Editing a minibinder against a CIDE-N domain-containing protein

The target is a CIDE-N domain-containing protein from Eucarida, or possibly one domain of it.

Target sequence: MNKPVRVWSQDRKRRYGVVASSFNEAVQKGAAKLGLPDPTTVTLVLEEDGTAVDEDYWETIPPDTKLILLSGDEVWKPSPLSVPSNLLLVSDEPDSAIDDAQKACNLLNAIQDNPASVALLSLSDLEIIKDADLSSSDSSMKLQELCIEFYVKKKKEAEAMEFVDLLKEHLKGNE

Starting minibinder: SPAAPRRLLRRIDRFERYLRWMDRLIDRAKARFGPQAAAVLRLVLGHSPQKRYELEQIVARGRRVLRAEQ

This is the structural model for those sequences.
Amino acid sequence: MNKPVRVWSQDRKRRYGVVASSFNEAVQKGAAKLGLPDPTTVTLVLEEDGTAVDEDYWETIPPDTKLILLSGDEVWKPSPLSVPSNLLLVSDEPDSAIDDAQKACNLLNAIQDNPASVALLSLSDLEIIKDADLSSSDSSMKLQELCIEFYVKKKKEAEAMEFVDLLKEHLKGNE
Amino acid sequence: SPAAPRRLLRRIDRFERYLRWMDRLIDRAKARFGPQAAAVLRLVLGHSPQKRYELEQIVARGRRVLRAEQ
Repeated sequence: MNKPVRVWSQDRKRRYGVVASSFNEAVQKGAAKLGLPDPTTVTLVLEEDGTAVDEDYWETIPPDTKLILLSGDEVWKPSPLSVPSNLLLVSDEPDSAIDDAQKACNLLNAIQDNPASVALLSLSDLEIIKDADLSSSDSSMKLQELCIEFYVKKKKEAEAMEFVDLLKEHLKGNE
Repeated sequence: SPAAPRRLLRRIDRFERYLRWMDRLIDRAKARFGPQAAAVLRLVLGHSPQKRYELEQIVARGRRVLRAEQ
């Protein structure tokens, strides 16, 4: 069954439509349209969230689905338009006259519409949210719970990456 | 020294628990806020599928080498 799909480059700047009856045909036609040199290195992902598309999943996607072809070492990245603009406003403002409880409320309001933005908050910002008393709002408490988990992640991240570097050095020394 | 490989193996175990905890965090974000939020989190947190595969390969090799040194 022929299925029209949209095939985009990794940077989303080159965009074509192809009609394909199989996963392999979509990869071949998409690679040709996008000028990718080696279709055997191509992986197909959903533009929306980077979910890999294989032969079985190809059968489930609707017509006109946006797909990205990743060639070689390319990785999926979210659209620049998906980054919440209100997180930029939070990161730009000085904290001069605002107490910690008000800062927590401001931060939660800024991320409420796009909670993935919590990953861009500093450890200091997350600590303010973690310690805030939000018992008056169930929705704020659930968002606080997520922020506490990201706080723990941020505290552990430096140790985790330092360990990866240590392990790489050990493996070099024991060739 | 036999103590050094044992300490590194314990740190590998802790690092693998960190990776599994990250998986649960991303899954919870996906369930609560949708697949695009989870995808942004993977990228921002440096846990893209390709980077995650690289980390798992390093850990697997490290465990094998360190066990041979014990």

All structures and binding outcomes here are computed predictions, with no experiments behind them.

Is binding to the target preserved with F15W, in the binder's first helix?

Prediction: No, it is sharply reduced. F15 rests against the target's A160, F163 and V164, whereas the tryptophan design cannot be placed on the target with confidence. The double ring may be too bulky for this hydrophobic patch. The starting design remains the baseline.

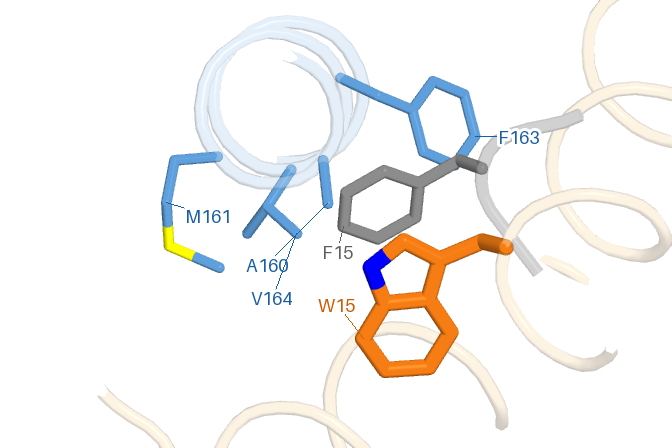
F15W near target A160, M161, F163 and V164, with the old side chain gray, the new one orange and target residues blue. In every panel, a dashed line is a polar contact in that particular model; only those that persist from model to model count as bonds in the text.

Does R32N, further along the first helix, damage binding?

Prediction: It doesn't; modelled binding improves greatly. R32 only grazes the target's S139 and L143. The shorter asparagine settles against target K142, which the binder's F33 now reaches too. Removing a positive charge near a lysine plausibly allows a closer approach. R32N joins the baseline.

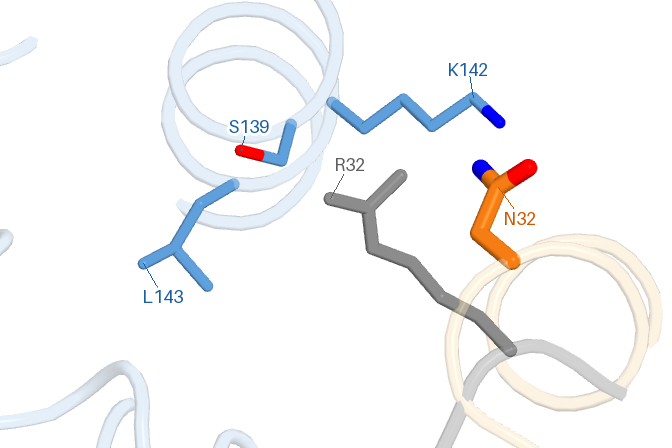
R32N beside target S139, K142 and L143.

Is F33L, at the neighboring binder position, likely to hurt the interaction?

Prediction: Yes, it likely does. The F33 ring spans target P115, K142, L143 and L146, and leucine keeps only P115 and L146. New contacts elsewhere, including binder L41 with target V118, apparently cannot make up for the ring's reach. The edit is dropped.

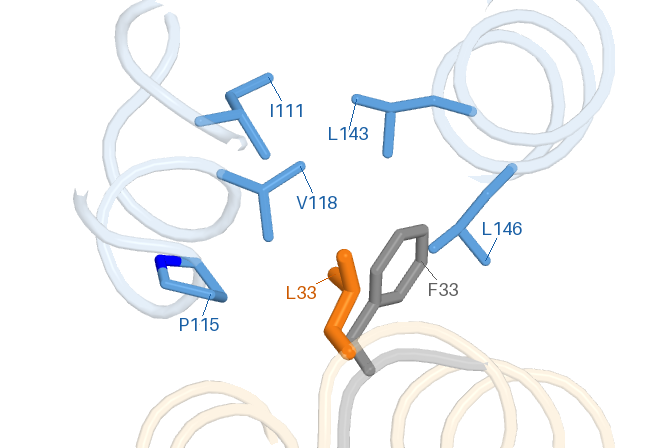
F33L among target I111, P115, V118, L143 and L146, with the old binder overlaid on the new pose.

Does binding survive G62L, in the binder's third helix?

Prediction: No, it is expected to fall steeply. G62 lies just within reach of target L167 and L171, and with leucine there is no reliable bound arrangement. Glycine's lack of a side chain may be what lets the helices sit close. The baseline keeps G62.

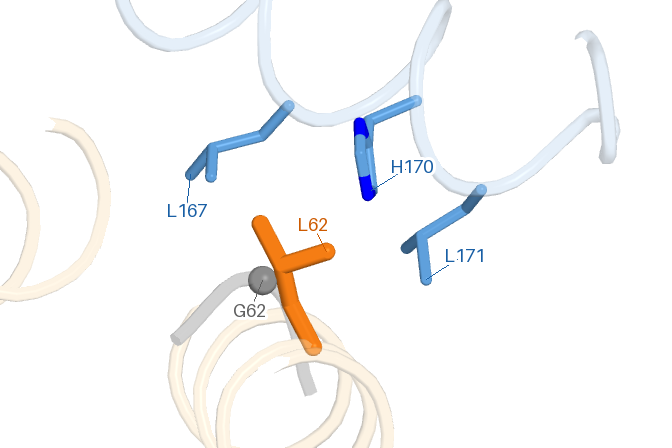
G62L facing target L167, H170 and L171.

Does Y18R, in the first helix, harm binding?

Prediction: It does; modelled binding suffers badly. Y18 lies against target K156 and A160, while the arginine design finds no convincing placement. Trading an aromatic surface for a positive charge beside a lysine could both cost packing and add repulsion. Y18 stays.

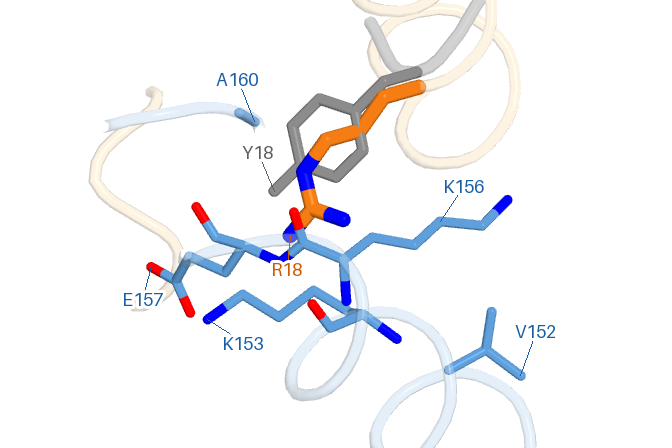
Y18R overlaid on the earlier pose, near target K153, K156, E157 and A160.

Would the smaller side chain of F15L hurt the interaction?

Prediction: No, it probably stays about the same. Leucine gives up target A160 but holds F163 and V164, and binder L41 picks up target L146. This site seems to need a hydrophobic group that fits, aromatic or not. With no clear gain, the baseline keeps F15.

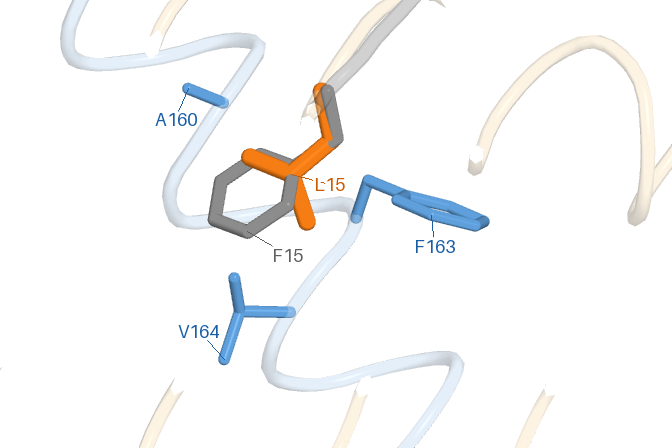
F15L against target A160, F163 and V164, with the old binder overlaid on the new pose.

Is binding preserved in the G62E design?

Prediction: No, it is greatly reduced. Where glycine skims target L167 and L171, glutamate leaves the complex without a trustworthy model. A charge suits these leucines poorly, but since uncharged G62L also fares badly, crowding is the simpler inference. The edit is set aside.

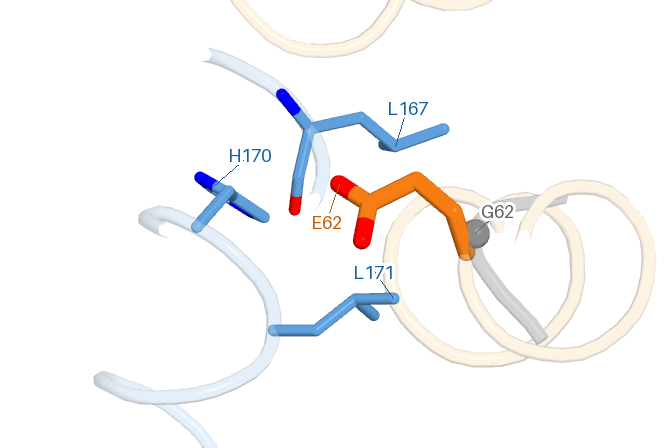
G62E overlaid on the earlier pose, beside target L167, H170 and L171.

Does R14N, in the first helix, damage binding?

Prediction: It doesn't; computed binding is stable. R14 forms a salt bridge with target E159, and asparagine makes no lasting contact. The bridge appears to contribute little, as is common when water competes for the charges. The baseline is unchanged.

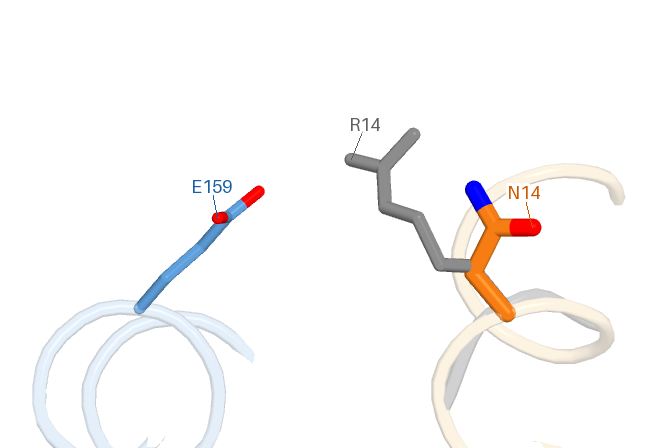
R14N opposite target E159.

Is L41V, in the second helix, likely to weaken the interaction?

Prediction: Yes, it likely weakens it. L41 touches target A116 and F150, but the shorter valine reaches only F150. Binder M22 also loses target K153. Reach may matter here, and valine's lower preference for helices could add to the cost. L41 stays.

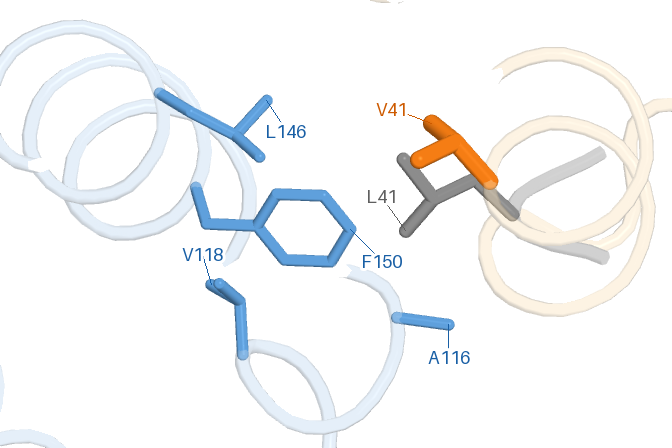
L41V among target A116, V118, L146 and F150.

Does binding hold up with I58G, in the third helix?

Prediction: No, it is expected to drop sharply. I58 nestles against target L167 and K168, whereas glycine merely brushes L167 and L171. Binder L55 also loses target V164, though binder L8 gains target H170. Removing the side chain probably leaves a gap and may loosen the helix. The edit is discarded.

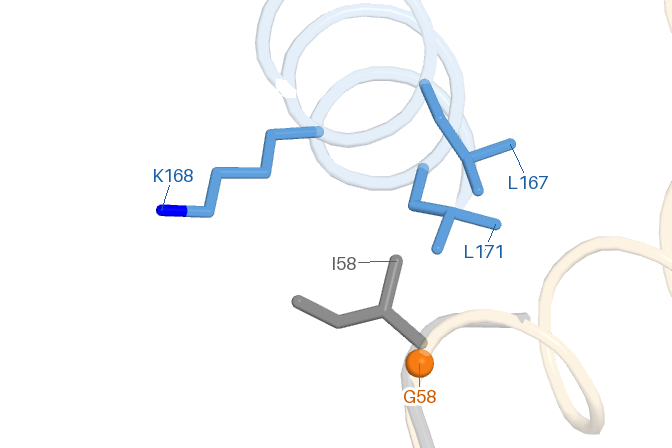
I58G beside target L167, K168 and L171.

Does L66Y, near the end of the third helix, impair binding?

Prediction: It does; modelled binding suffers heavily. Tyrosine keeps leucine's contact with target H170 and adds a hydrogen bond to it, while binder E69 loses its own bond to that histidine. This exchange alone does not explain so large a decline. The baseline keeps L66.

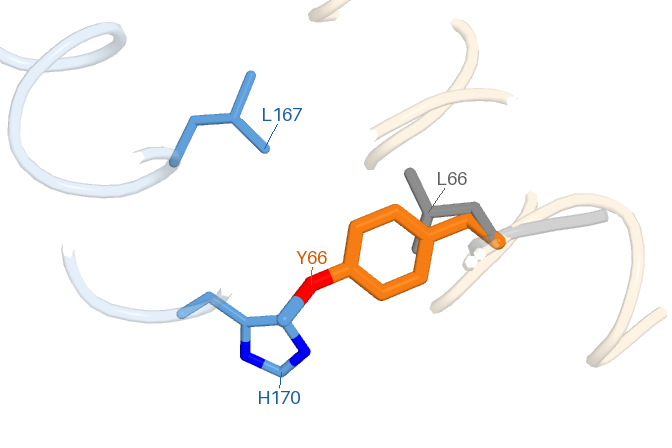
L66Y near target L167 and H170, with the old binder overlaid on the new pose.

Could W21M, in the first helix, hurt the interaction?

Prediction: No, it probably changes little. Tryptophan covers target E149, V152 and K153. Methionine keeps the latter two and trades E149 for K156, while binder Y18 gains target E157. A flexible nonpolar chain seems an adequate substitute, but brings no clear advantage, so W21 stays.

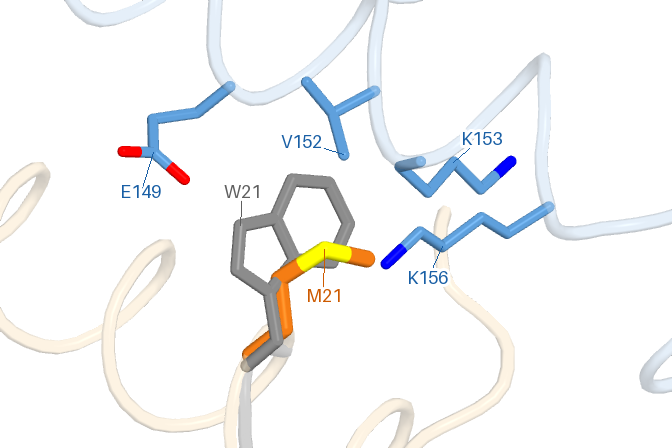
W21M along target E149, V152, K153 and K156, with the old binder overlaid on the new pose.

Is binding retained with A29D, also in the first helix?

Prediction: No, it is reduced. Alanine lightly touches target L146; with aspartate, the binder shifts and this position grazes target K153 instead. Binder R14, W21 and N32 lose target E149's neighbor contacts and more: R14 its salt bridge to E159, W21 its contact with E149, and N32 its contact with K142. A charge beside the target's leucine may drive the shift. A29 is kept.

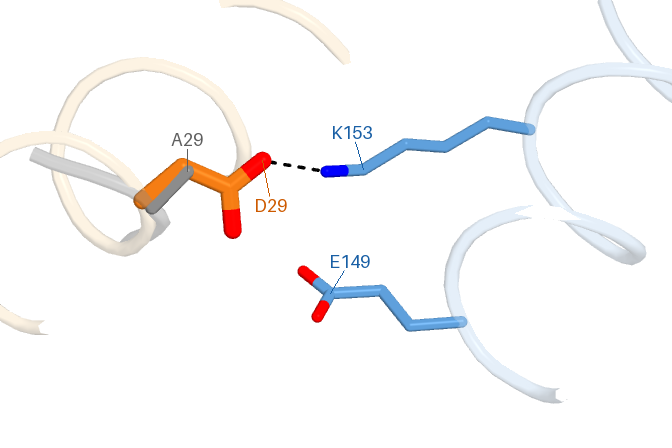
A29D near target E149 and K153, with the old binder overlaid on the new pose.

Does L43Y, in the second helix, damage binding?

Prediction: It doesn't; computed binding improves. L43 has no consistent partner, but tyrosine lies against W76 and P78 in a target loop and hydrogen bonds to the W76 backbone. Binder Q36, A39 and V40 also gain target E48, D49 and P78, respectively. The benefit probably comes from widening the interface. L43Y joins R32N in the baseline.

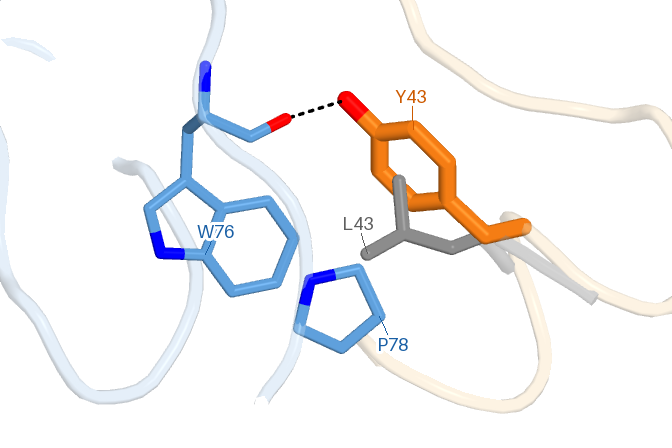
L43Y beside target W76 and P78.

Is F33Y, which adds a hydroxyl to the binder's ring, likely to hurt the interaction?

Prediction: Yes, probably severely. Like leucine before it, tyrosine holds target P115 and L146 but loses K142 and L143. Binder N32 also parts from target K142, and binder L41 from target L146, while binder P49 gains target G50 and T51. The site may have no comfortable place for a polar tip. F33 stays.

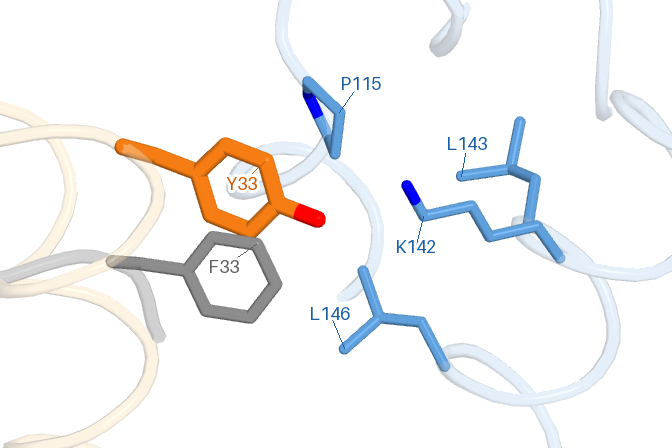
F33Y among target P115, K142, L143 and L146.

Is binding preserved in the I58L design?

Prediction: Yes, it is essentially preserved. Leucine meets target L167 and K168 just as isoleucine does, and binder Q36 adds a hydrogen bond to the backbone of target E48. Together with I58G, this suggests that hydrophobic bulk matters more here than branching. The baseline retains I58.

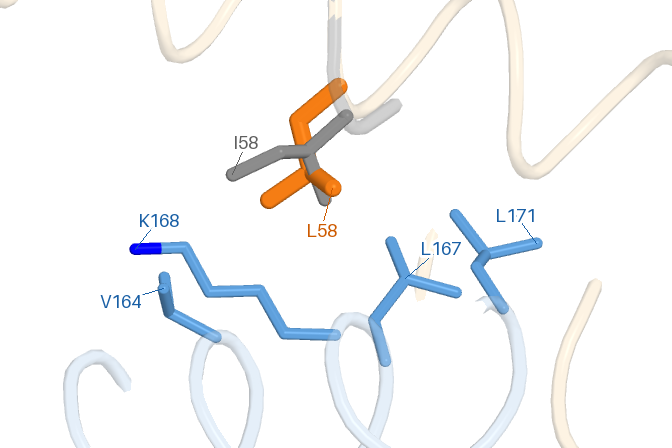
I58L facing target V164, L167, K168 and L171.

Does placing an aromatic ring in the third helix with G62Y harm binding?

Prediction: It does; modelled binding suffers greatly. Glycine's glancing contact with target L167 and L171 gives way to an uncertain placement of the whole binder. Aliphatic, charged and aromatic replacements all behave alike, which points to a shortage of room. G62 remains.

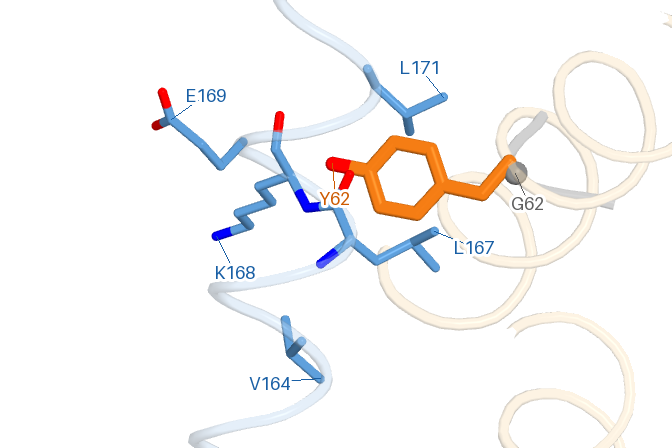
G62Y overlaid on the earlier pose, near target V164, L167, K168, E169 and L171.

Would L45A, in the second helix, hurt the interaction?

Prediction: No, it should actually help. Alanine touches the same target residues as leucine, F150 and K153, so the contacts do not explain the gain. A smaller group may simply fit with less strain. L45A is carried forward.

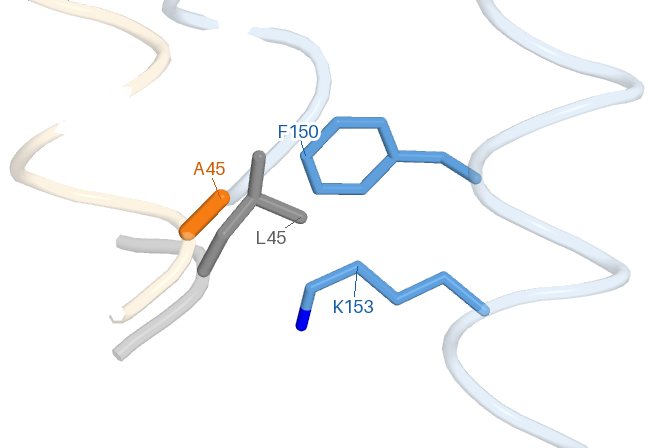
L45A against target F150 and K153.

The best design combines R32N, L43Y and L45A. Its interface is modelled with confidence, and it is predicted to bind far better than the start.

Final sequence: SPAAPRRLLRRIDRFERYLRWMDRLIDRAKANFGPQAAAVLRYVAGHSPQKRYELEQIVARGRRVLRAEQ

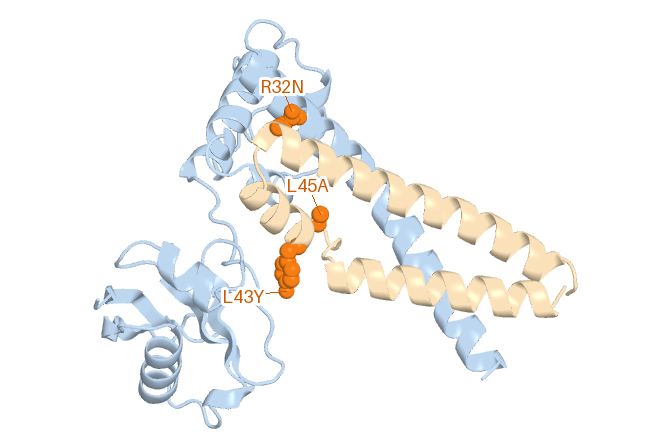
The final complex, with the target pale blue, the binder pale orange and the side chains changed by R32N, L43Y and L45A as orange spheres.

The predictions favor a binder that lays well-fitted hydrophobic side chains along the target's helical stretch from K142 to L171. Binder position 15 takes phenylalanine or leucine against target F163 and V164, and position 58 takes isoleucine or leucine against target L167 and K168. Among the residues compared, the binder does best with tyrosine at 18, phenylalanine at 33 and leucine at 41. Position 21 accepts tryptophan or methionine, and the salt bridge from position 14 looks dispensable.

They also favor a neutral asparagine at binder position 32 beside target K142, a tyrosine at 43 reaching the target loop (at K77 and P78 in the final model), and a small alanine at 45. They argue against larger side chains in place of the binder's G62, tryptophan at 15, tyrosine at 33 or 66, arginine at 18, aspartate at 29, and trimming the side chains at 33, 41 or 58.